Scientist: How does a small helical protein hold a surface that mixes positive charge with grease? The target is the bacterial plasmid replication protein RepB, possibly one domain of it. Its site combines lysines and an arginine with methionines, a leucine and a lone glutamate. Greasy side chains want to be buried, while charged ones want a partner or water.
Target sequence: MRLKMLKELFSAGVLRGATVIPSGNDQSAWKLMVHKLSGESVAVTVAAKPEDKIYIRLNAALMDAHRLGFRDVAVQLPEEFEREDSQRTGPLR
Starting binder, 91 residues: DDDRLTLEELLEEMILAAGNDPEFRRDAEALLREYRANPGARREVLEEAWRAVERAIRRARESGISTDILAVFHRILLRQLREEEEAEARQ

Computed backbone of the complex, before any changes:
Amino acid sequence: MRLKMLKELFSAGVLRGATVIPSGNDQSAWKLMVHKLSGESVAVTVAAKPEDKIYIRLNAALMDAHRLGFRDVAVQLPEEFEREDSQRTGPLR
Amino acid sequence: DDDRLTLEELLEEMILAAGNDPEFRRDAEALLREYRANPGARREVLEEAWRAVERAIRRARESGISTDILAVFHRILLRQLREEEEAEARQ
């Protein structure tokens, strides 16, 4: 489901929670799962395609969860977990 | 608003949400094709989509399946129909 639809579902009170999980193929990438009251879960997708939205940064997934209206978000950490802000690119001032 | 689903997006989400209701999926797919071919038929497509959701709600109730998601579609479509009627009345 795309974010616009999930936002409508959140406003209607039919969502229970959200979980960020590893994408499975690349431990530096993430997916955002949204939990329905029915117990079923769906991934955030890119447009109408059945393709899951892949987040390169954990914070990007958390920002989309926040945009939907979630304030409590579970994160499933992979076995190998690297700090996202440890890159050698220049500091932000 | 910028966060509102367009009718095309809404029909696409209906197709994805059809799950175990092949009749609803076929209805939504046909409406999406119709709307893409003729965007000027917006009101007619909204009315047909609203009726398709009502039929899907009846099937879900008969099968003991939750209607919570379908009720959200129904509400969105009704809201957009009311907006169309108000816009037409001003002409």
């Amino acid at each position: 489901m795309r974010l616009k639809m999930l936002k409508e579902l959140f406003s209607a009170g039919v969502l229970r929670g959200a979980t960020v999980i590893p994408s499975g193929n690349d431990q530096s990438a993430w997916k955002l799962m949204v939990h329905k009251l029915s117990g079923e879960s769906v991934a955030v997708t890119v447009a109408a395609k059945p393709e899951d939205k892949i987040y390169i940064r954990l914070n990007a997934a958390l920002m989309d969860a926040h945009r939907l209206g979630f304030r409590d978000v579970a994160v499933q950490l992979p076995e190998e977990f690297e700090r996202e802000d440890s890159q050698r690119t220049g500091p932000l001032r | 608003d910028d966060d509102r689903l367009t009718l095309e997006e809404l029909l696409e989400e209906m197709i994805l949400a059809a799950g175990n209701d092949p009749e609803f999926r076929r209805d939504a797919e046909a409406l999406l094709r119709e709307y893409r071919a003729n965007p000027g038929a917006r009101r007619e497509v909204l009315e047909e989509a609203w009726r398709a959701v009502e039929r899907a709600i009846r099937r879900a109730r008969e099968s003991g399946i939750s209607t919570d998601i379908l009720a959200v579609f129904h509400r969105i479509l009704l809201r957009q129909l009311r907006e169309e009627e108000e816009a037409e009345a001003r002409q």

Colleague: In the starting model, the binder's first helix brings Glu9, Glu12 and Glu13 to target Arg2 and Lys4. Its fourth helix lays Ile69, Val72, Phe73 and Ile76 over target Met5, Glu8 and Leu9, and Arg79 pairs with target Glu8. Everything here is computed, structures and binding outcomes alike: the outcomes reflect predicted interface quality, and no experiment stands behind them.

Scientist: Start in the loop before the first helix, with p.Arg4Glu. What does reversing that charge do?

Colleague: This mutant is predicted to leave binding about unchanged, so the working design stays as it is. Binder Arg4 has only marginal contact with target Lys4, and so does Glu4. Elsewhere, binder Arg75 gains a salt bridge with target Glu8. A side chain this loosely engaged probably has little to lose.

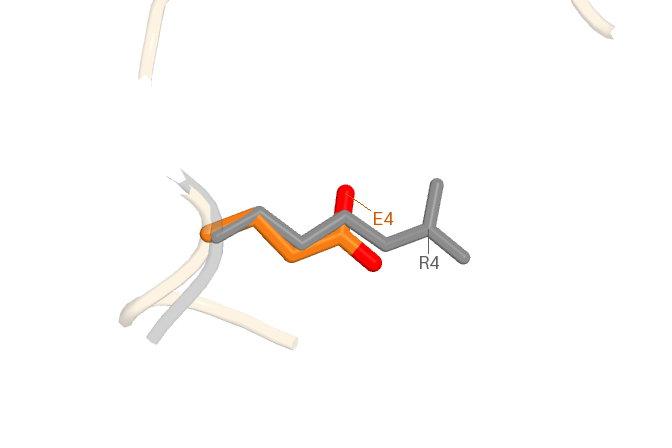
Close-up of p.Arg4Glu, old side chain gray and new one orange, with no target residue (blue) near enough to be drawn. Only one of the repeated predictions is pictured each time, with dashes for its possible hydrogen bonds; the description keeps to bonds found in a majority of the models.

Scientist: Next, p.Glu12Lys + p.Ile69Tyr + p.Ile76Ala: a charge reversal on the first helix, with a larger and a smaller side chain on the fourth.

Colleague: That combination is predicted to weaken binding greatly, and it is dropped. Glu12 had a salt bridge with target Arg2, Ile69 packed against Leu9, and Ile76 covered Met5 and Glu8. The mutant has no reliable modelled pose, so its new contacts can't be read. Lysine facing Arg2 would set like charges together, a possible cause, but the three substitutions can't be separated.

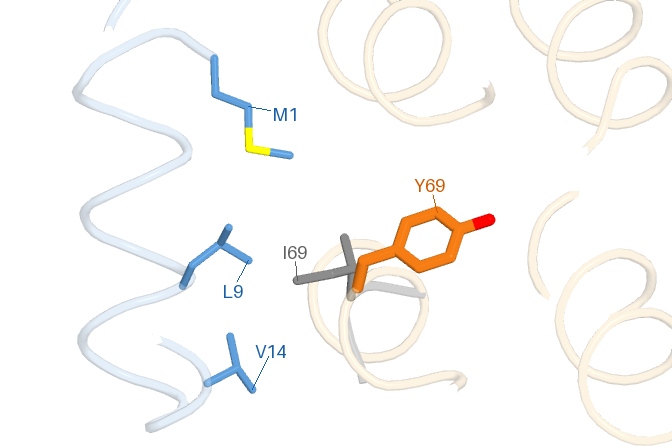
Close-up of p.Ile69Tyr laid onto the earlier design's pose, with target Met1, Leu9 and Val14.

Scientist: What about p.Leu16Met + p.Phe73Met, one methionine on each of those helices?

Colleague: It is predicted to strengthen binding, and both substitutions enter the working design. Leu16 had no steady target contact, whereas Met16 packs against target Pro50. Met73 keeps Phe73's contact with Met5. Around them, Glu9 trades a backbone hydrogen bond to Arg2 for a salt bridge with it, Glu13 reaches Met1, and Asp68 pairs with Lys36. Methionine's long, flexible side chain may suit this surface, though the pair shares the credit.

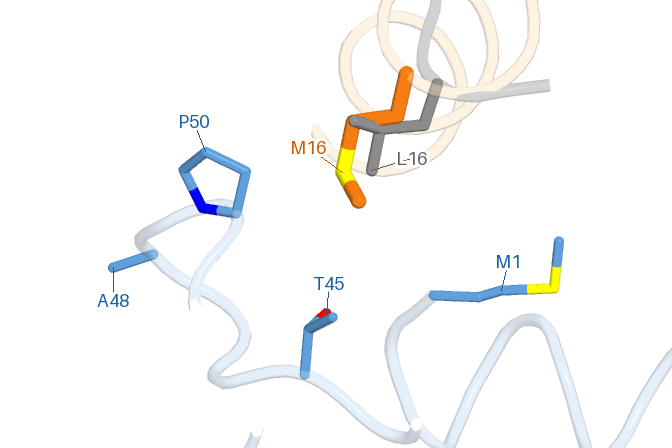
Close-up of p.Leu16Met with target Met1, Thr45, Ala48 and Pro50.

Scientist: Now the acids of the first helix: p.Glu9Gln + p.Glu12Ala. Does the site need their charge, or just something polar or small?

Colleague: Predicted binding weakens sharply, so both glutamates stay. Glu9 packs on target Arg2 and Lys4 and forms salt bridges with both, while Glu12 pairs with Arg2. No dependable pose emerges for the mutant. Neither glutamine nor alanine carries a charge to pair with those residues, which probably matters, but the shares of the two changes are unknown.

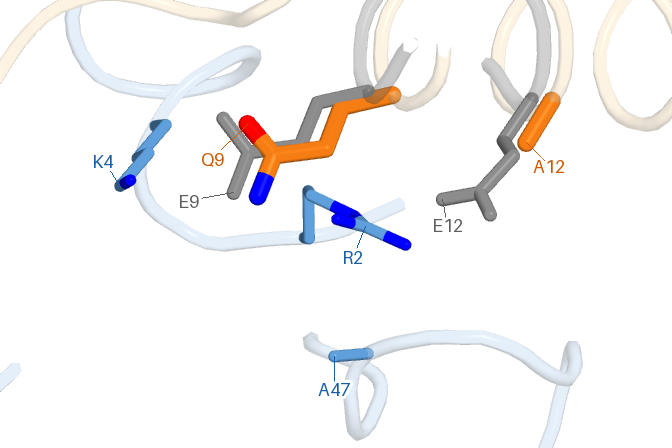
Close-up of p.Glu9Gln and p.Glu12Ala with target Arg2, Lys4 and Ala47.

Scientist: On the fourth helix, p.Ile76Val trims a single carbon. Is that noticeable?

Colleague: Hardly: the mutant is predicted to bind about as well as the working design, which keeps Ile76. The isoleucine touches target Met5 and Glu8; the valine holds on to Glu8 only. Meanwhile Met16 picks up Ala48. So small a loss of greasy surface may simply be affordable.

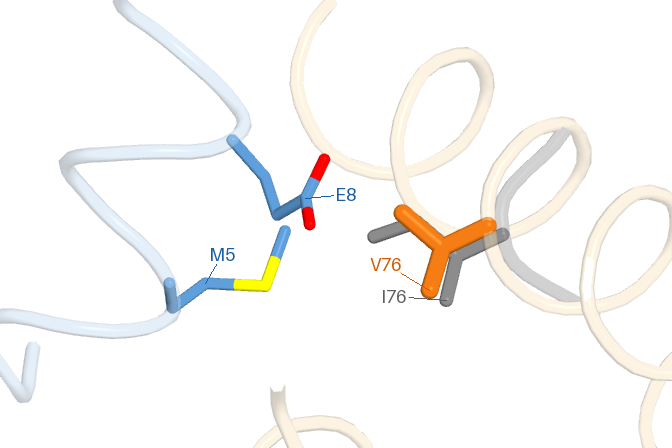
Close-up of p.Ile76Val with target Met5 and Glu8.

Scientist: Then p.Glu12Lys + p.Val72Leu + p.Arg75Leu, which reverses one charge, removes another and enlarges a greasy residue.

Colleague: This one is predicted to weaken binding severely, and nothing is carried forward. Glu12 was paired with target Arg2, Val72 was packed among Met5, Glu8 and Leu9, and Arg75 only grazed Ala12. The mutant's pose is too uncertain to show what replaces them. Lys12 again brings positive charge towards Arg2, a plausible contributor, yet no single substitution can be blamed.

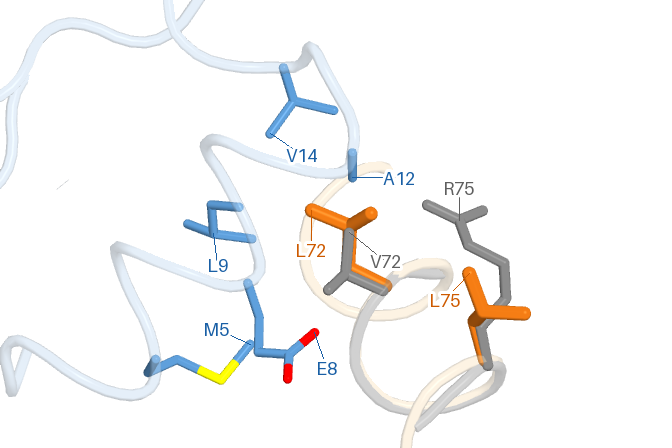
Close-up of p.Val72Leu and p.Arg75Leu laid onto the earlier design's pose, with target Met5, Glu8, Leu9, Ala12 and Val14.

Scientist: Try shrinking instead: p.Asp3Ala + p.Val72Ala, one in the leading loop and one on the fourth helix.

Colleague: Binding is again predicted to weaken a great deal, and the working design is kept. Asp3 has a salt bridge with target Lys7, and Val72 packs on Met5, Glu8 and Leu9. No trustworthy pose is found for the mutant. Alanine offers neither the acid's charge nor valine's bulk, so either loss could contribute.

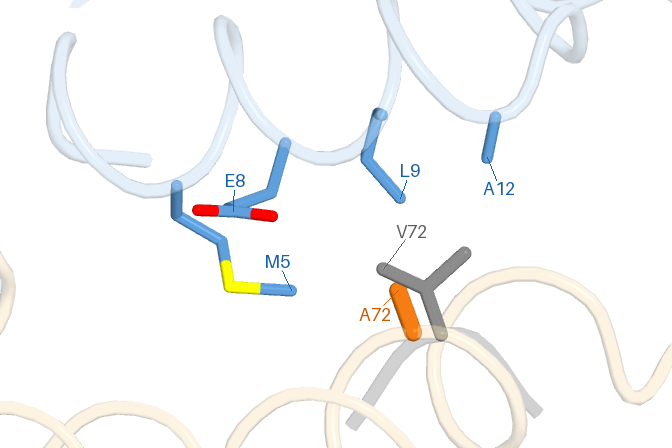
Close-up of p.Val72Ala with target Met5, Glu8, Leu9 and Ala12.

Scientist: And p.Glu13Arg + p.Met16Gln + p.Ser66Ala? That changes charge and polarity on the first helix, plus a small loop residue ahead of the fourth.

Colleague: The mutant is predicted to bind far more weakly, so all three are rejected. Glu13 packs on target Met1, Arg2 and Met5, and its side chain both hydrogen-bonds to Arg2's backbone and forms a salt bridge with Arg2. Met16 sits on Pro50; Ser66 only brushes Lys36 and Ser38. The new pose is unreliable. An arginine beside Arg2 should repel it, though the test doesn't isolate that effect.

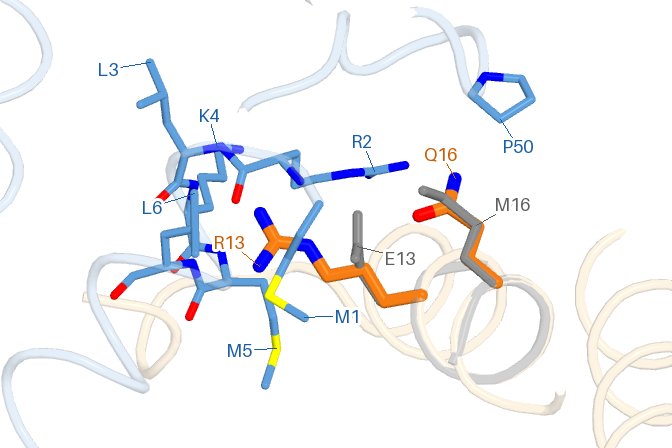
Close-up of p.Glu13Arg and p.Met16Gln laid onto the earlier design's pose, with target Met1, Arg2, Leu3, Lys4, Met5, Leu6 and Pro50.

Scientist: Take that loop position alone, then: p.Ser66Pro, a rigid residue for a small polar one.

Colleague: It is predicted to strengthen binding, and Pro66 joins the working design. Where Ser66 made only slight contact with target Lys36 and Ser38, Pro66 packs against Ser38. Nearby, Asp68 adds a hydrogen bond to Ser38. Proline's larger nonpolar surface may account for the closer packing, and here the substitution stands alone.

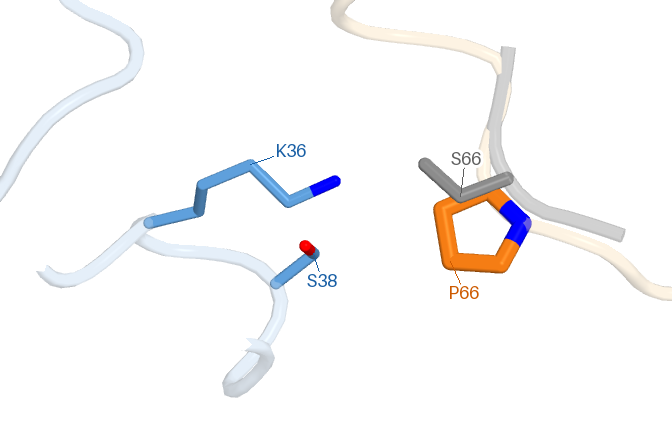
Close-up of p.Ser66Pro with target Lys36 and Ser38.

Scientist: What of p.Arg4Tyr + p.Glu9Asp? The second keeps the charge but shortens the side chain.

Colleague: Even so, predicted binding weakens dramatically, and neither change is kept. Tyr4 retains the backbone hydrogen bond to target Lys4 that Arg4 made. Asp9 retains salt bridges with Arg2 and Lys4 but no longer packs on Lys4, and Asp68 stops packing on Lys36. The shorter acid may fit less well, but these modest losses don't fully explain so large a drop.

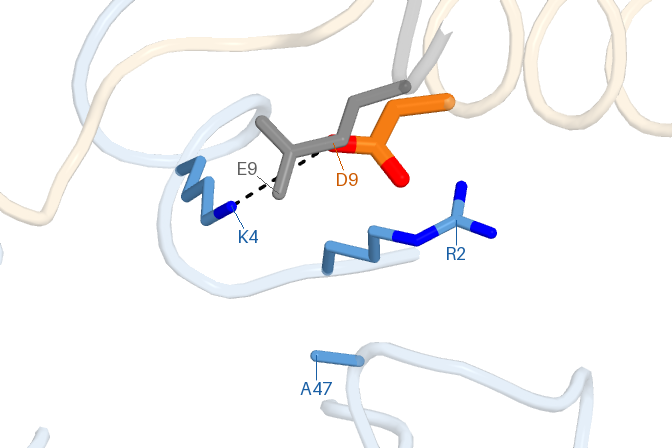
Close-up of p.Glu9Asp with target Arg2, Lys4 and Ala47.

Scientist: Next comes p.Asp2Glu + p.Glu9Ile + p.Glu13Ser, with a longer acid in the loop and two acids removed from the first helix.

Colleague: The prediction is a very large weakening, and the working design stands. Asp2 had just a faint contact with target Lys4. Glu9 was bound to Arg2 and Lys4, and Glu13 to Met1, Arg2 and Met5. No confident arrangement replaces them. Losing two negative charges beside a positive patch is a likely problem, but the combination hides which loss matters more.

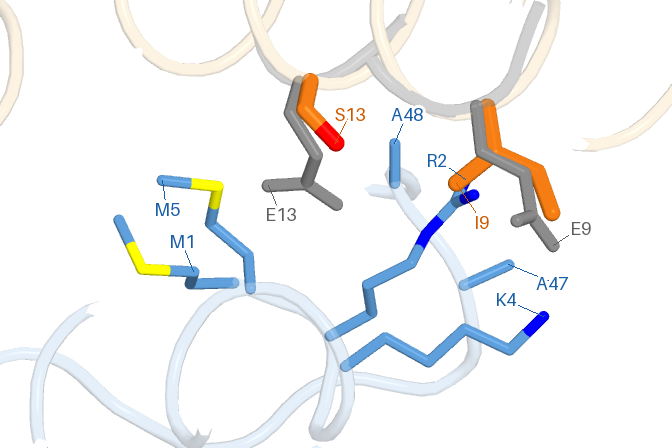
Close-up of p.Glu9Ile and p.Glu13Ser laid onto the earlier design's pose, with target Met1, Arg2, Lys4, Met5, Ala47 and Ala48.

Scientist: Could aromatic rings do better on the greasy side, as in p.Met16Phe + p.Val72Phe?

Colleague: Not by this prediction: binding weakens strongly, and Met16 and Val72 remain. The methionine packs on target Pro50, the valine on Met5, Glu8 and Leu9. With the rings in place, the model settles on no convincing pose. Phenylalanine is much bulkier than valine and may not fit in its place, although Phe16 could be just as responsible.

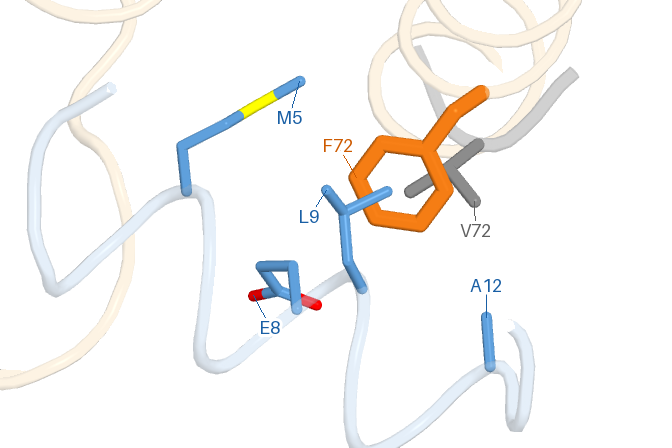
Close-up of p.Val72Phe with target Met5, Glu8, Leu9 and Ala12.

Scientist: Staying on the fourth helix, p.Ile69Val + p.Ile76Val + p.Gln80Met trims two residues and makes a third greasy.

Colleague: This mutant is predicted to strengthen binding, and all three substitutions are carried forward. The contacts don't say why. Ile69 touched target Met1, Leu9 and Lys36, while Val69 keeps only Met1. Val76 gives up Met5 and keeps Glu8, as it did when tested alone without a clear gain. Residue 80 has no steady target contact either way. The benefit belongs to the set.

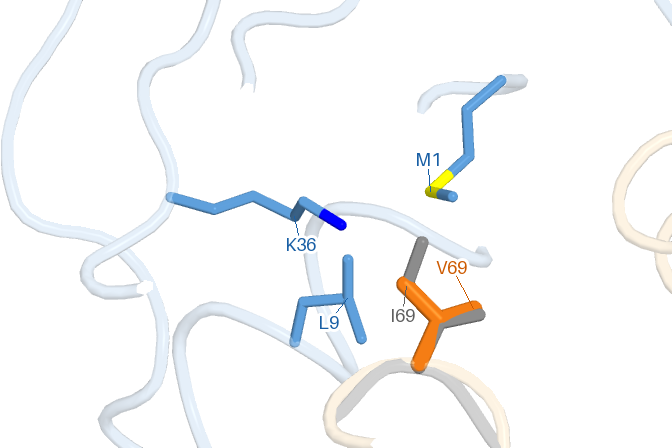
Close-up of p.Ile69Val with target Met1, Leu9 and Lys36.

Scientist: Back to the first helix, with one substitution: p.Glu13Gly, which removes the whole side chain.

Colleague: That alone is predicted to weaken binding drastically, so Glu13 stays. Its salt bridge with target Arg2 and its hydrogen bond to Arg2's backbone vanish, leaving slight contact with Met1 and Met5. Leu10 gains Met5 and Asp68 gains Val14, but Asp68 loses Lys36 and Met16 loses Ala48. Glycine has no side chain to replace the acid's contacts, the probable root of the drop.

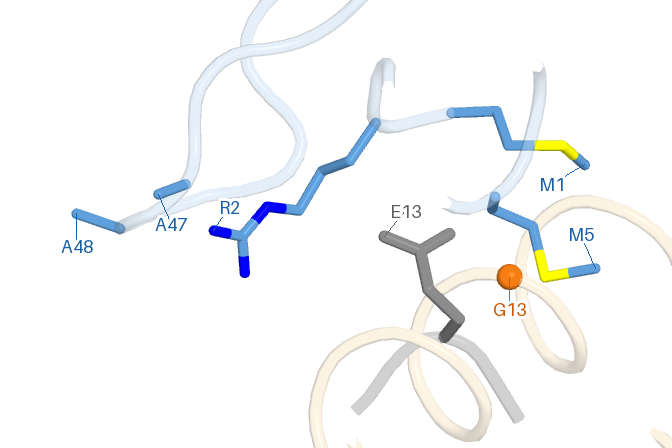
Close-up of p.Glu13Gly with target Met1, Arg2, Met5, Ala47 and Ala48.

Scientist: Does a polar but uncharged version work, as in p.Glu9Thr + p.Glu13Gln?

Colleague: No, the forecast is much weaker binding, and both glutamates are retained. Gln13 still hydrogen-bonds to the backbone of target Arg2 and packs on Arg2 and Met5, but it loses the salt bridge and Met1. Thr9 merely skims Arg2, with its links to Lys4 gone. Missing negative charge fits the result, shared between two positions.

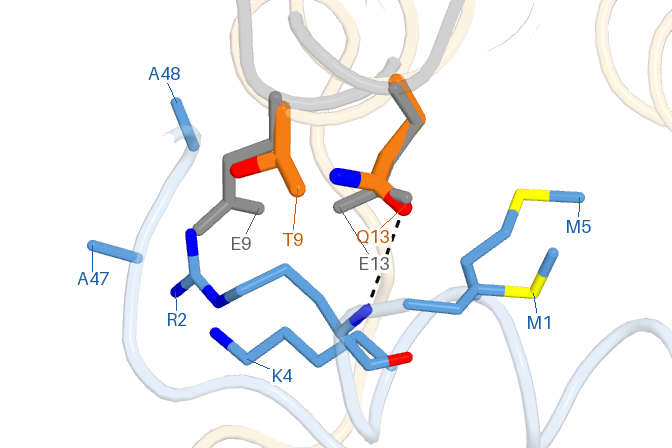
Close-up of p.Glu9Thr and p.Glu13Gln with target Met1, Arg2, Lys4, Met5, Ala47 and Ala48.

Scientist: And two threonines on the fourth helix, p.Asp68Thr + p.Val72Thr?

Colleague: They are predicted to weaken binding heavily, and the working design is unchanged. Asp68 had a salt bridge with target Lys36 and a hydrogen bond to Ser38; Thr68 packs on Val14 instead. Thr72 keeps Met5, Glu8 and Leu9 but loses Val14, and Met16 lets go of Ala48. The missing charge opposite Lys36 is the clearest loss, though Thr72 may contribute.

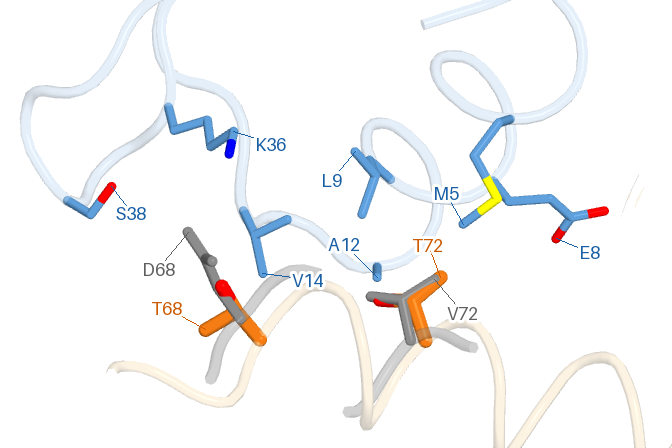
Close-up of p.Asp68Thr and p.Val72Thr with target Met5, Glu8, Leu9, Ala12, Val14, Lys36 and Ser38.

Scientist: So which design comes out on top?

Colleague: The one carrying p.Leu16Met + p.Ser66Pro + p.Ile69Val + p.Phe73Met + p.Ile76Val + p.Gln80Met, predicted to bind far more strongly than the start.
Final binder sequence: DDDRLTLEELLEEMIMAAGNDPEFRRDAEALLREYRANPGARREVLEEAWRAVERAIRRARESGIPTDVLAVMHRVLLRMLREEEEAEARQ

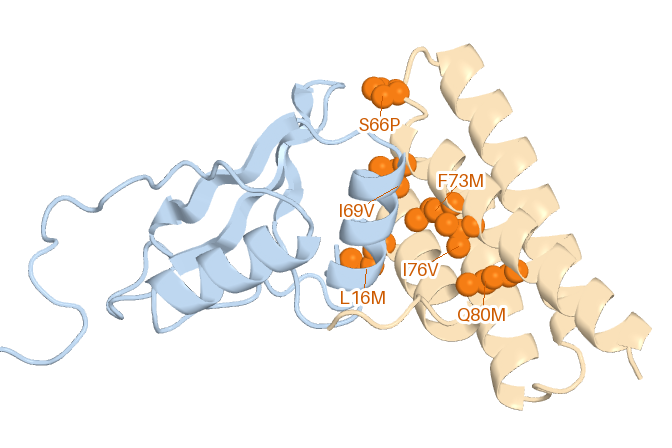
The whole final complex, target pale blue and binder pale orange, with side chains that differ from the start as orange spheres.

Scientist: What does this target want from a binder?

Colleague: The predictions favor negative charge on the first helix, facing target Arg2 and Lys4. Glu13 has the firmest case, since removing it alone is costly. Glu9 and Glu12 look important too, but they were only changed alongside other residues. At position 9 even aspartate came with a large drop, so keep glutamate there, and avoid positive charge at 12 and 13.

Scientist: And the fourth helix?

Colleague: Keep Asp68 for Lys36 and Ser38, and valine at 72 over Met5, Glu8, Leu9 and Val14. Leucine, alanine, phenylalanine and threonine at 72 all appeared in much weaker mutants, though never alone. Valine is tolerated at 76 and belongs to a favorable set with Val69. Met73 covers Met5, and Arg79 answers Glu8, though Arg79 was never varied.

Scientist: That leaves the edges.

Colleague: Proline at 66 is favored on its own evidence. Methionine at 16 reaches Ala48 and Pro50, while glutamine and phenylalanine there appeared only in failing combinations. Position 4 tolerates a charge reversal. Overall, match the target's charges first, then cover its greasy patch with modest, flexible side chains.